Biochemist: This site on the anti-sigma factor antagonist from unclassified Candidatus Omnitrophota is mostly helical, with greasy side chains lying among serines and charged groups. How does a nanobody cover the hydrocarbon without stranding the polar atoms?

The target sequence is: MKIQMTNQGDVSVVELEGELDFHSSPELRSRLGELASKQAPKILIDLKKVGYMDSSGIATFVEAFQKTKRYHGRLILADLTPAVRGIFEIAKLESIFEIATDQDEAMNRFAGKN

The starting nanobody is: QVQLVESGGGLVQPRGSLRLSCAASGFDDPILLMSWYRQAPGKEREMVSTILIGIGEINYSDSVKGRFTISRDNAKNTVYLHMNSLKPEDTAVYYCNAFGRGPLPWGQGTQVTVSS

Structure prediction before any mutation:
Amino acid sequence: MKIQMTNQGDVSVVELEGELDFHSSPELRSRLGELASKQAPKILIDLKKVGYMDSSGIATFVEAFQKTKRYHGRLILADLTPAVRGIFEIAKLESIFEIATDQDEAMNRFAGKN
Amino acid sequence: QVQLVESGGGLVQPRGSLRLSCAASGFDDPILLMSWYRQAPGKEREMVSTILIGIGEINYSDSVKGRFTISRDNAKNTVYLHMNSLKPEDTAVYYCNAFGRGPLPWGQGTQVTVSS
């Protein structure tokens, strides 16, 4: 699992590459926990290069989402691959997570009406 | 209004067994995911097991795979963690977490102590 973190204005951009499972999720949990501890107002997680995710990966995003909501931050998932999108649709996770087609859409949402 | 209550902890001998329960109440919408976490003294809370409720997908950390089993009672919004072949390293406070609408508080946890 590769994790790249950058800032675009007040948006924290987290780009992931590889597989997200019990082996890789602890590092991601730590990096997202750092953003939440600093109360990052806007977190974008780009999943374009994530070819596999299991329930442990989903639980990691759940924890980050719950932490972000506590300080009224906003977390958007973007660029879901077909494999990941399939899991989200079957488990009905799109009803709770904010999901954008790509980074440009996510940035527009962060910049537009809240 | 939303509550998670962990129970079933206790003192057990090595290679013993224990069943933890996580009862969820006050949810207006279906719970989508439930997880067990544990926190040993001086360590960060770590994920142990997860279940995606709708599709029944279950995953375990390597440290418990083959020894712990997660199950649920569909009628009661209750998830169980069946712990077998317990080791002193499993000593921790065990917490459950659930994902649905709104922010979800952690429960108080339940202590599991495996004697050395």
């Amino acid at each position: 699992m590769k994790i790249q973190m950058t800032n675009q204005g007040d948006v924290s951009v987290v780009e992931l590459e590889g597989e997200l499972d019990f082996h890789s999720s602890p590092e991601l949990r730590s990096r997202l926990g750092e953003l939440a501890s600093k109360q990052a107002p806007k977190i974008l997680i780009d999943l374009k290069k994530v070819g596999y995710m299991d329930s442990s990966g989903i639980a990691t995003f759940v924890e980050a989402f719950q932490k972000t909501k506590r300080y009224h931050g906003r977390l958007i998932l973007a660029d879901l691959t077909p494999a990941v999108r399939g899991i989200f649709e079957i488990a009905k996770l799109e009803s709770i997570f904010e999901i954008a087609t790509d980074q440009d859409e996510a940035m527009n949402r962060f910049a537009g009406k809240n | 209004q939303v509550q998670l209550v962990e129970s079933g902890g206790g003192l057990v001998q090595p290679r013993g067994s224990l069943r933890l329960s996580c009862a969820a109440s006050g949810f207006d919408d279906p719970i989508l995911l439930m997880s067990w976490y544990r926190q040993a003294p001086g360590k960060e809370r770590e994920m142990v097991s997860t279940i995606l409720i709708g599709i029944g997908e279950i995953n375990y950390s390597d440290s418990v795979k083959g020894r712990f089993t997660i199950s649920r009672d569909n009628a009661k919004n209750t998830v169980y963690l069946h712990m077998n072949s317990l080791k002193p390293e499993d000593t921790a406070v065990y917490y459950c977490n659930a994902f649905g609408r709104g922010p979800l508080p952690w429960g108080q946890g339940t202590q599991v102590t495996v004697s050395s």

Structural biologist: All the structures and binding effects here are computed estimates, untested by experiment. Numbering runs sequentially along each chain, without an antibody scheme.

Biochemist: Suppose we make Asn59His in the binder's CDR2. Is that an upgrade?

Structural biologist: No, a large predicted downgrade. Asn59 lies against target Phe22 and Asp54 and hydrogen-bonds to Ser55. The mutant has no reliable placement, so its contacts can't tell us why. Perhaps the ring fits poorly among these particular neighbors.

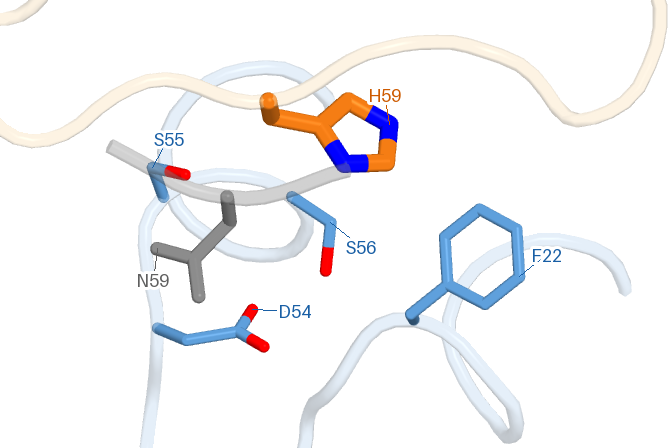
Asn59His near target Phe22, Asp54 and Ser55, with the old side chain gray, the new one orange and target residues blue. Throughout, dashed lines are the polar contacts of just the one model drawn; only those that persist from model to model count as bonds in the text.

Biochemist: Does pairing Asn59His with Leu33Ile in CDR1 make the binder less effective?

Structural biologist: Yes, far less effective in the prediction. Leu33 rests on target Ile58 and Ala59, and isoleucine branches closer to the backbone. The binding mode is again uncertain, and histidine alone already does that, so isoleucine's effect is hidden.

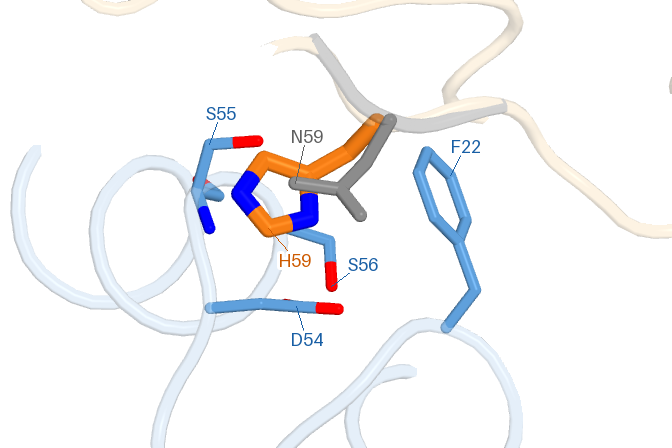
Asn59His laid onto the earlier design's pose, beside target Phe22, Asp54, Ser55 and Ser56.

Biochemist: Does the Thr50Met mutant, in CDR2, bind less well than the working design?

Structural biologist: Yes, it's expected to bind much less well. Thr50 touches and hydrogen-bonds to target Ser55. Methionine is longer and has no hydroxyl, so it may not suit this arrangement, but no clear complex emerges to show that.

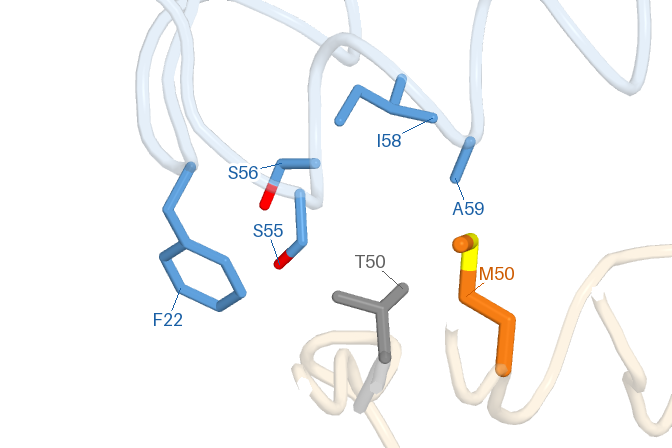
Thr50Met with target Phe22, Ser55, Ser56, Ile58 and Ala59.

Biochemist: After Ile55Phe in CDR2, with Asn97His and Leu104Tyr in CDR3, is binding more or less avid?

Structural biologist: Far less avid, the modeling suggests. Originally, Ile55 meets target Ile90, Asn97 hydrogen-bonds to target Gln66, and Leu104 grazes target Gln66 and Arg70. Three new rings could cause crowding, but the docking is unresolved and I can't single one out.

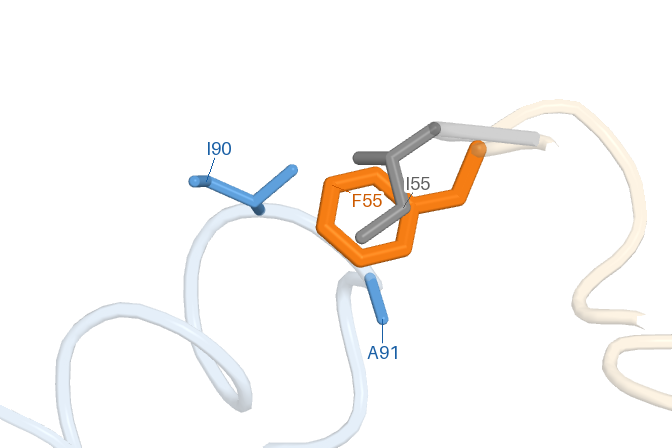
Ile55Phe beside target Ile90 and Ala91.

Biochemist: True or false: Glu57Gln with Asn59His, both in CDR2, outperforms the working design.

Structural biologist: False, it's predicted to underperform badly. Glu57 hydrogen-bonds to the backbone of target Ser55. Glutamine removes the charge while keeping a polar tip, but the pair yields no trustworthy geometry. Whatever glutamine does, it doesn't rescue the histidine.

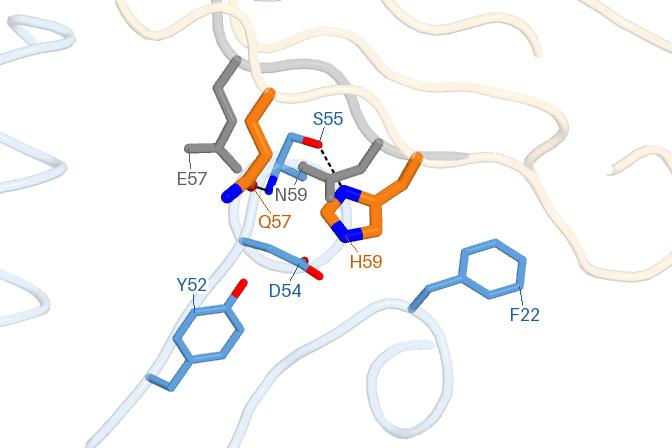
Asn59His and Glu57Gln near target Phe22, Tyr52, Asp54 and Ser55.

Biochemist: Would swapping in Phe99Leu, in CDR3, be an upgrade?

Structural biologist: No, more of a wash computationally, so we keep the starting design. Phe99 spans a hydrophobic patch of target Val62, Phe65, Leu93, Ile96 and Phe97. The smaller leucine retains only Val62 and Ile96. Its neighbors may compensate: binder Pro103 now meets target Phe65 and Gln66, and the backbone of binder Leu104 hydrogen-bonds to Gln66.

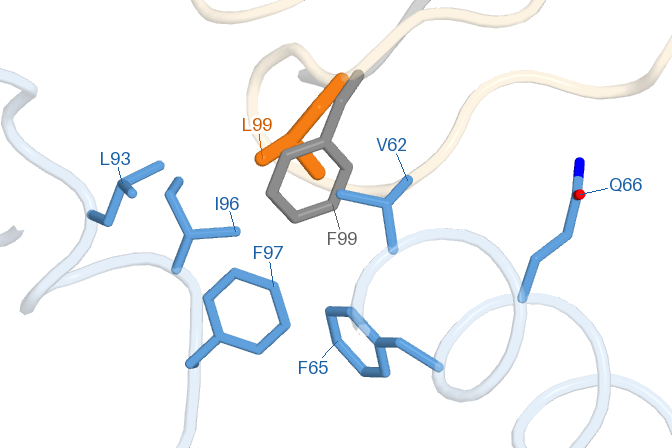
Phe99Leu among target Val62, Phe65, Leu93, Ile96 and Phe97.

Biochemist: Does Leu52Ser in CDR2 render the binder less effective?

Structural biologist: Yes, predicted binding falls sharply. Leu52 covers target Ala91, whose methyl group offers a hydroxyl nothing to bond with. Lost hydrophobic cover is a plausible cause, though the mutant can't be positioned with confidence.

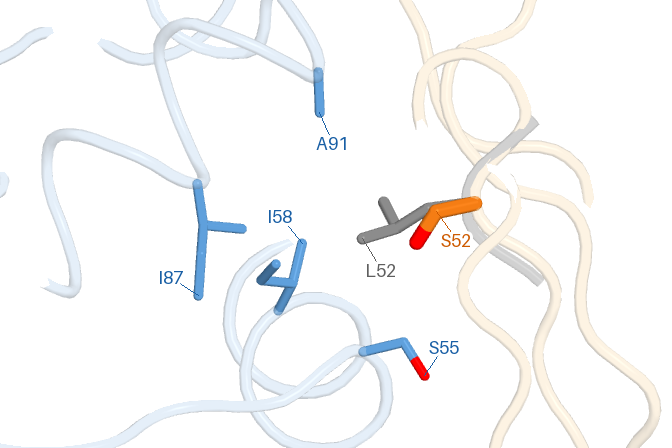
Leu52Ser laid onto the earlier design's pose, near target Ser55, Ile58, Ile87 and Ala91.

Biochemist: Does Leu33Tyr bind less well than the working design?

Structural biologist: Yes, much less well by the estimate. Leucine fits against the helix bearing target Ile58 and Ala59. Tyrosine brings a broad ring and a hydroxyl to that nonpolar spot. I suspect a poor fit, but have no dependable structure to inspect.

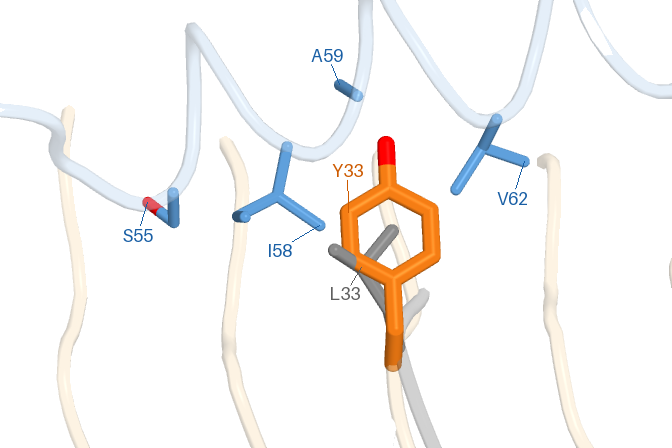
Leu33Tyr facing target Ser55, Ile58, Ala59 and Val62.

Biochemist: With Leu32Ile in CDR1, plus Ile55Lys and Leu104Thr, does it bind more or less avidly?

Structural biologist: Apparently neither; modeled binding is about unchanged, and we don't adopt them. Ile32 keeps leucine's contacts with target Leu93 and Ile96 and adds Ala91. Lys55 still meets target Ile90, presumably through its hydrocarbon stem. Thr104 turns a glancing contact into a hydrogen bond with target Gln66, but binder Asn97 loses its own bond there, and Phe99 leaves target Phe65. Gains and losses may cancel.

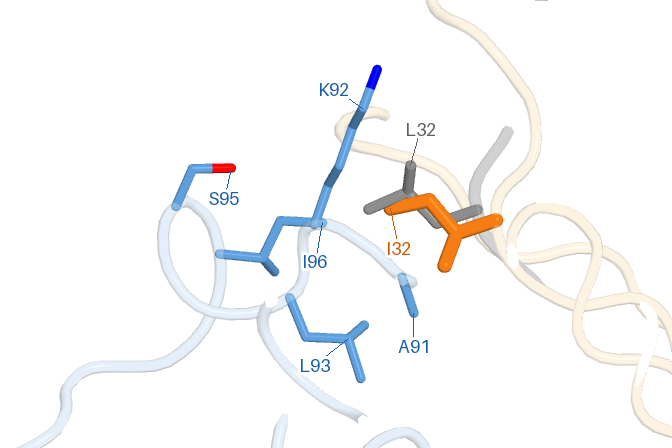
Leu32Ile alongside target Ala91, Leu93 and Ile96.

Biochemist: True or false: Leu33Pro, with Ile58Val in CDR2, beats the working design.

Structural biologist: False, it's expected to fall far short. Proline shortens the side chain facing target Ile58 and Ala59 and constrains the backbone, whereas the binder's own Ile58 only brushes target Ser55. That makes proline my suspect, but the substitutions come together and the orientation is undetermined.

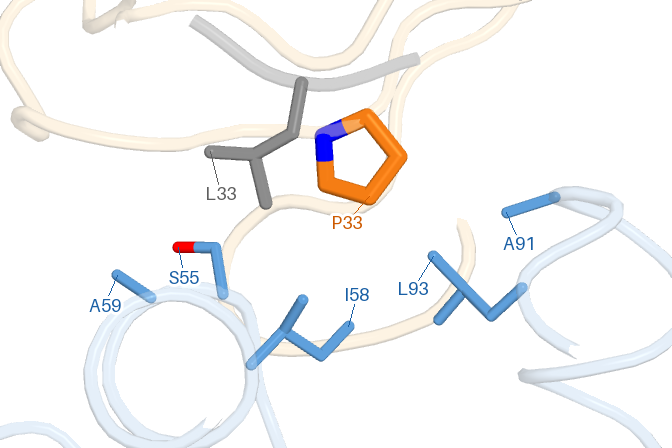
Leu33Pro near target Ser55, Ile58 and Ala59.

Biochemist: Suppose we introduce Gly54Leu and Ile58Lys in CDR2. An upgrade?

Structural biologist: Yes, a predicted upgrade, and this becomes the working design. Gly54 has no lasting target contact, while leucine reaches Lys92 in a target loop, whose long methylene chain can serve as a greasy surface. Lys58, like the isoleucine, only skims target Ser55. The new contact points toward leucine, although neither substitution is tested alone.

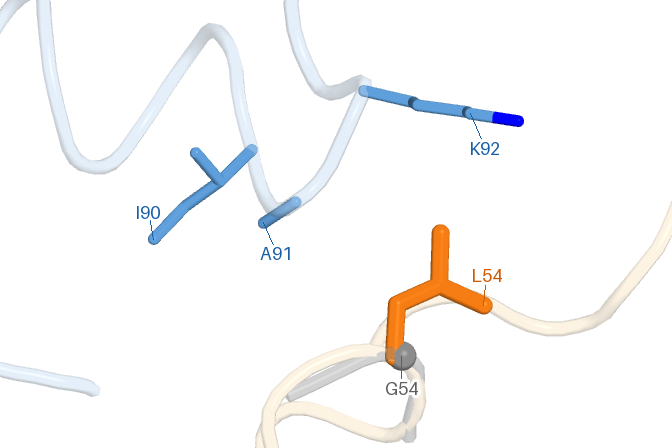
Gly54Leu beside target Ile90, Ala91 and Lys92.

Biochemist: On that background, do Thr50Met, Glu57Gln and Phe99Leu make the binder less effective?

Structural biologist: Yes, less effective as modeled. The nanobody shifts, and Met50 trades threonine's bond with target Ser55 for nonpolar contact with Ile58, Ala59 and Val62. Gln57 touches Ser55 without the former backbone bond. Leu99 keeps target Phe65 and Ile96 but lets go of Val62.

In the framework, binder Met47 leaves target Phe22 and gains a backbone hydrogen bond to Glu63. Binder Arg45 loses its backbone bond to target Arg29 and approaches the like-charged Arg70. The polar losses may outweigh the new packing.

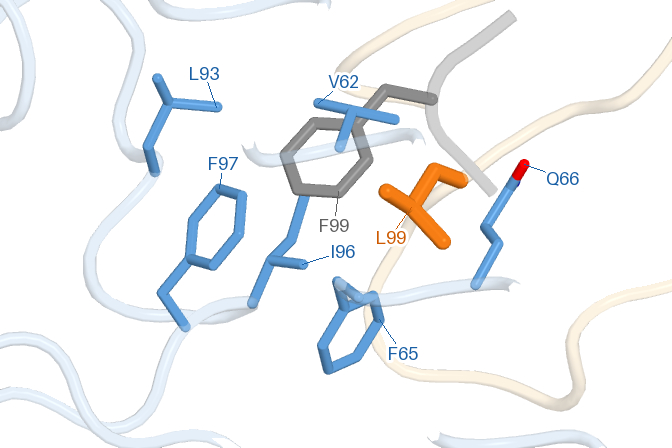
Phe99Leu with target Val62, Phe65, Gln66 and Ile96.

Biochemist: Does a mutant with just Thr50Met and Glu57Gln bind less well than the working design?

Structural biologist: Yes, far less well in the prediction. Both residues being replaced hydrogen-bond to target Ser55, and no convincing arrangement takes over. This differs from the previous mutant only in retaining Phe99, so Leu99 softens the loss here, perhaps by permitting the shifted position.

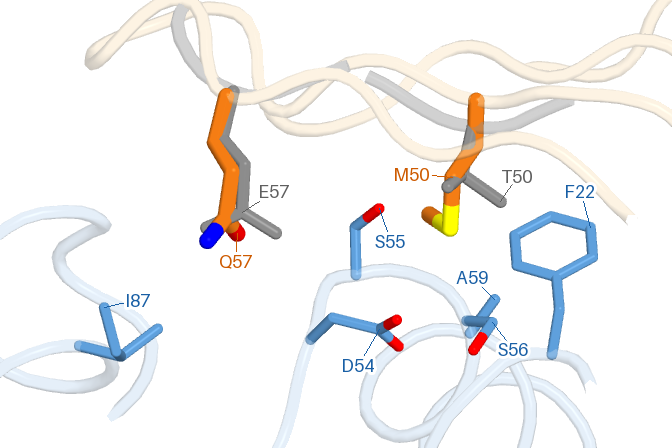
Thr50Met and Glu57Gln near target Phe22, Asp54, Ser55, Ser56 and Ala59.

Biochemist: After Thr50Pro, is binding more or less avid?

Structural biologist: More avid, by the calculation, and we carry proline forward. It gives up the hydroxyl bond to target Ser55, but its compact ring nestles against Phe22, Ser55 and Ser56. Binder Leu33 gains target Val62, and binder Glu57 forms a new hydrogen bond with Ser55, despite nearing the negative target Asp54. Threonine's bond seems dispensable when the packing is snug.

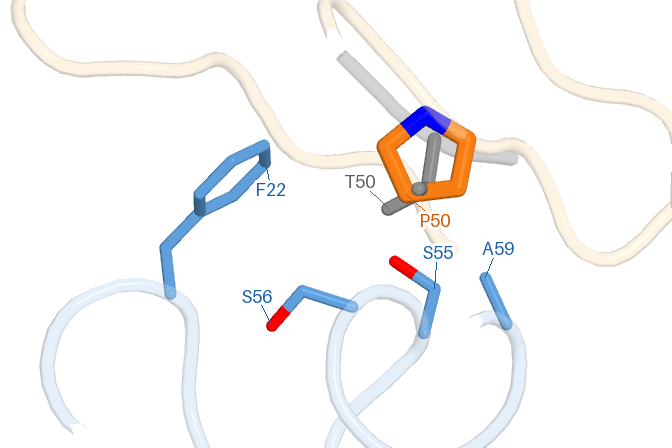
Thr50Pro among target Phe22, Ser55, Ser56 and Ala59.

Biochemist: True or false: Leu33Phe, Ile55Ser and Lys58Phe together outperform this working design.

Structural biologist: False, they're predicted to do far worse. The substituted positions keep their target partners: Ala59 and Val62 for Phe33, Ile90 for Ser55, and a faint touch of Ser55 for Phe58. They therefore explain little directly. Elsewhere, despite some new contacts, binder Glu57 and Asn59 lose hydrogen bonds to target Ser55, and binder Leu32 leaves target Leu93, which may be the cost.

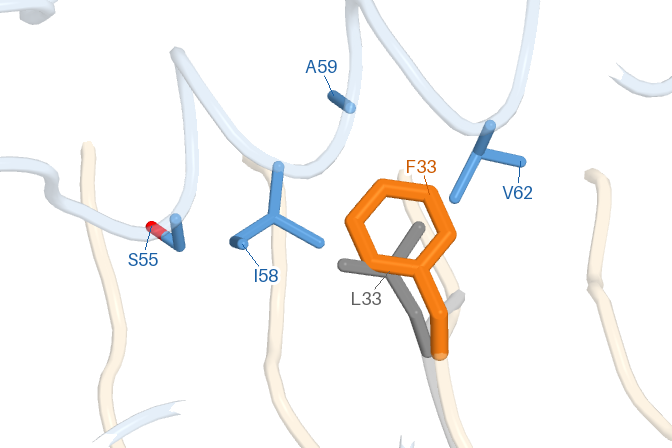
Leu33Phe facing target Ser55, Ile58, Ala59 and Val62.

Biochemist: Would Ile55Val, with Phe99Tyr and Arg101Leu in CDR3, be an upgrade?

Structural biologist: No, a predicted downgrade. Val55 keeps target Ile90 and adds Ala91. Tyr99 gains target Gln66 but loses Leu93 and Phe97, perhaps because its hydroxyl prefers the patch's polar rim. Arg101 hydrogen-bonds to the backbone of target Ser95 and leans on Ile96; leucine can't make that bond and scarcely reaches Ser95. Either CDR3 substitution could be responsible.

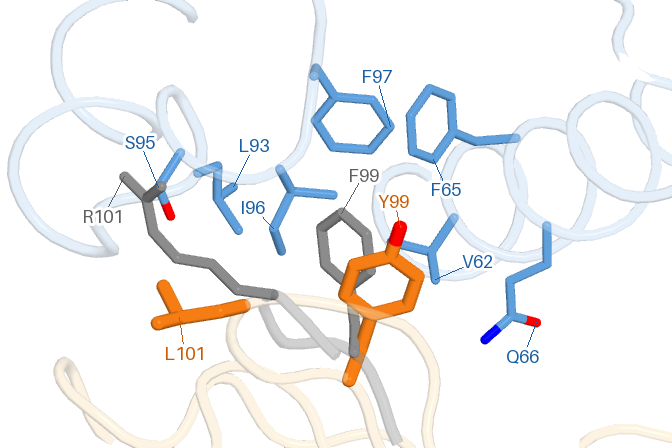
Phe99Tyr and Arg101Leu near target Phe65, Gln66, Leu93, Ser95, Ile96 and Phe97.

Biochemist: Do Pro50Met, Asn59His and Phe99Leu together render the binder less effective?

Structural biologist: No, it's predicted to be more effective, and we keep all three. The nanobody repositions. Met50 leaves proline's place by target Phe22 and the serines for Ala59 and Val62. Where Asn59 touches target Phe22 and bonds to Asp54 and Ser55, His59 lies against Ser55, Ser56 and Ala59, hydrogen-bonding to Ser56. Leu99 covers only target Phe65 and Ile96. Binder Glu46 gains a salt bridge with target Arg29, although binder Arg45 again nears target Arg70.

Individually, on the starting design, Met50 and His59 are strongly unfavorable and Leu99 is neutral. I infer that they complement one another in the shifted position.

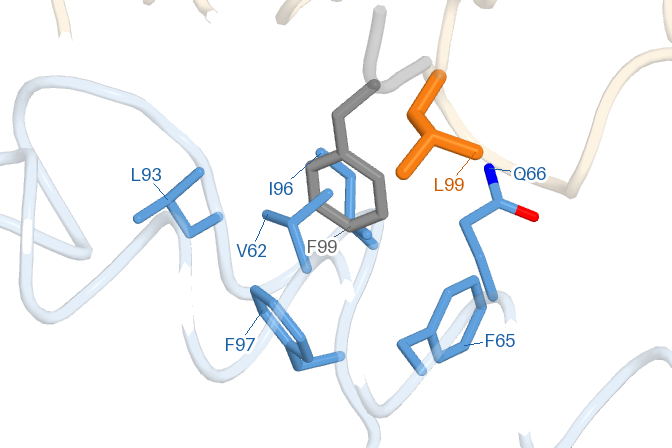
Phe99Leu against the target surface around Val62, Phe65, Leu93 and Ile96.

Biochemist: Which design comes out best overall?

Structural biologist: That last mutant, carrying Thr50Met, Gly54Leu, Ile58Lys, Asn59His and Phe99Leu relative to the start. Its predicted binding is far better than the original's, with a confidently modeled interface.

Its sequence is: QVQLVESGGGLVQPRGSLRLSCAASGFDDPILLMSWYRQAPGKEREMVSMILILIGEKHYSDSVKGRFTISRDNAKNTVYLHMNSLKPEDTAVYYCNALGRGPLPWGQGTQVTVSS

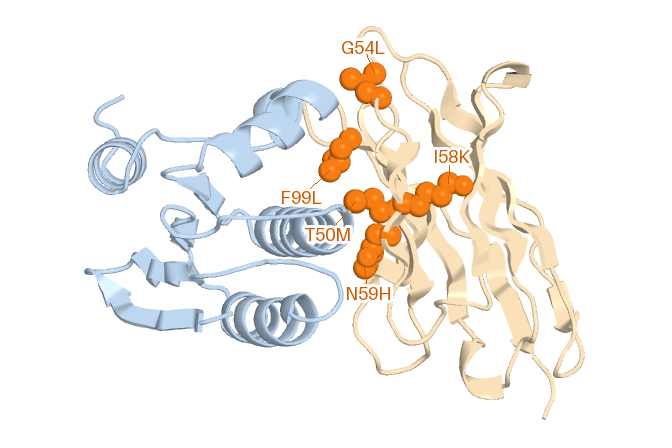
The final complex, with the target pale blue, the binder pale orange and side chains differing from the start as orange spheres.

Biochemist: So what does this target want from a binder?

Structural biologist: The predictions favor mostly aliphatic cover for its hydrophobic surface. Binder Met47 and Met50 cover target Ala59 and Val62, while Leu32, Leu33 and Leu99 gather around target Ile96. Binder Leu52, Leu54 and Ile55 take target Ile58, Ala91, Lys92, Ile87 and Ile90.

They also favor polar partners around that core: binder His59 for target Ser56, Lys58's backbone for target Ser55, Asn97 for target Gln66, and Glu46 for target Arg29.

They disfavor serine at binder position 52 and tyrosine at 33, and, less certainly, proline or phenylalanine at 33 and losing Arg101. Above all, they favor choosing binder positions 50, 59 and 99 together, since side chains that fare badly alone can suit this site in combination.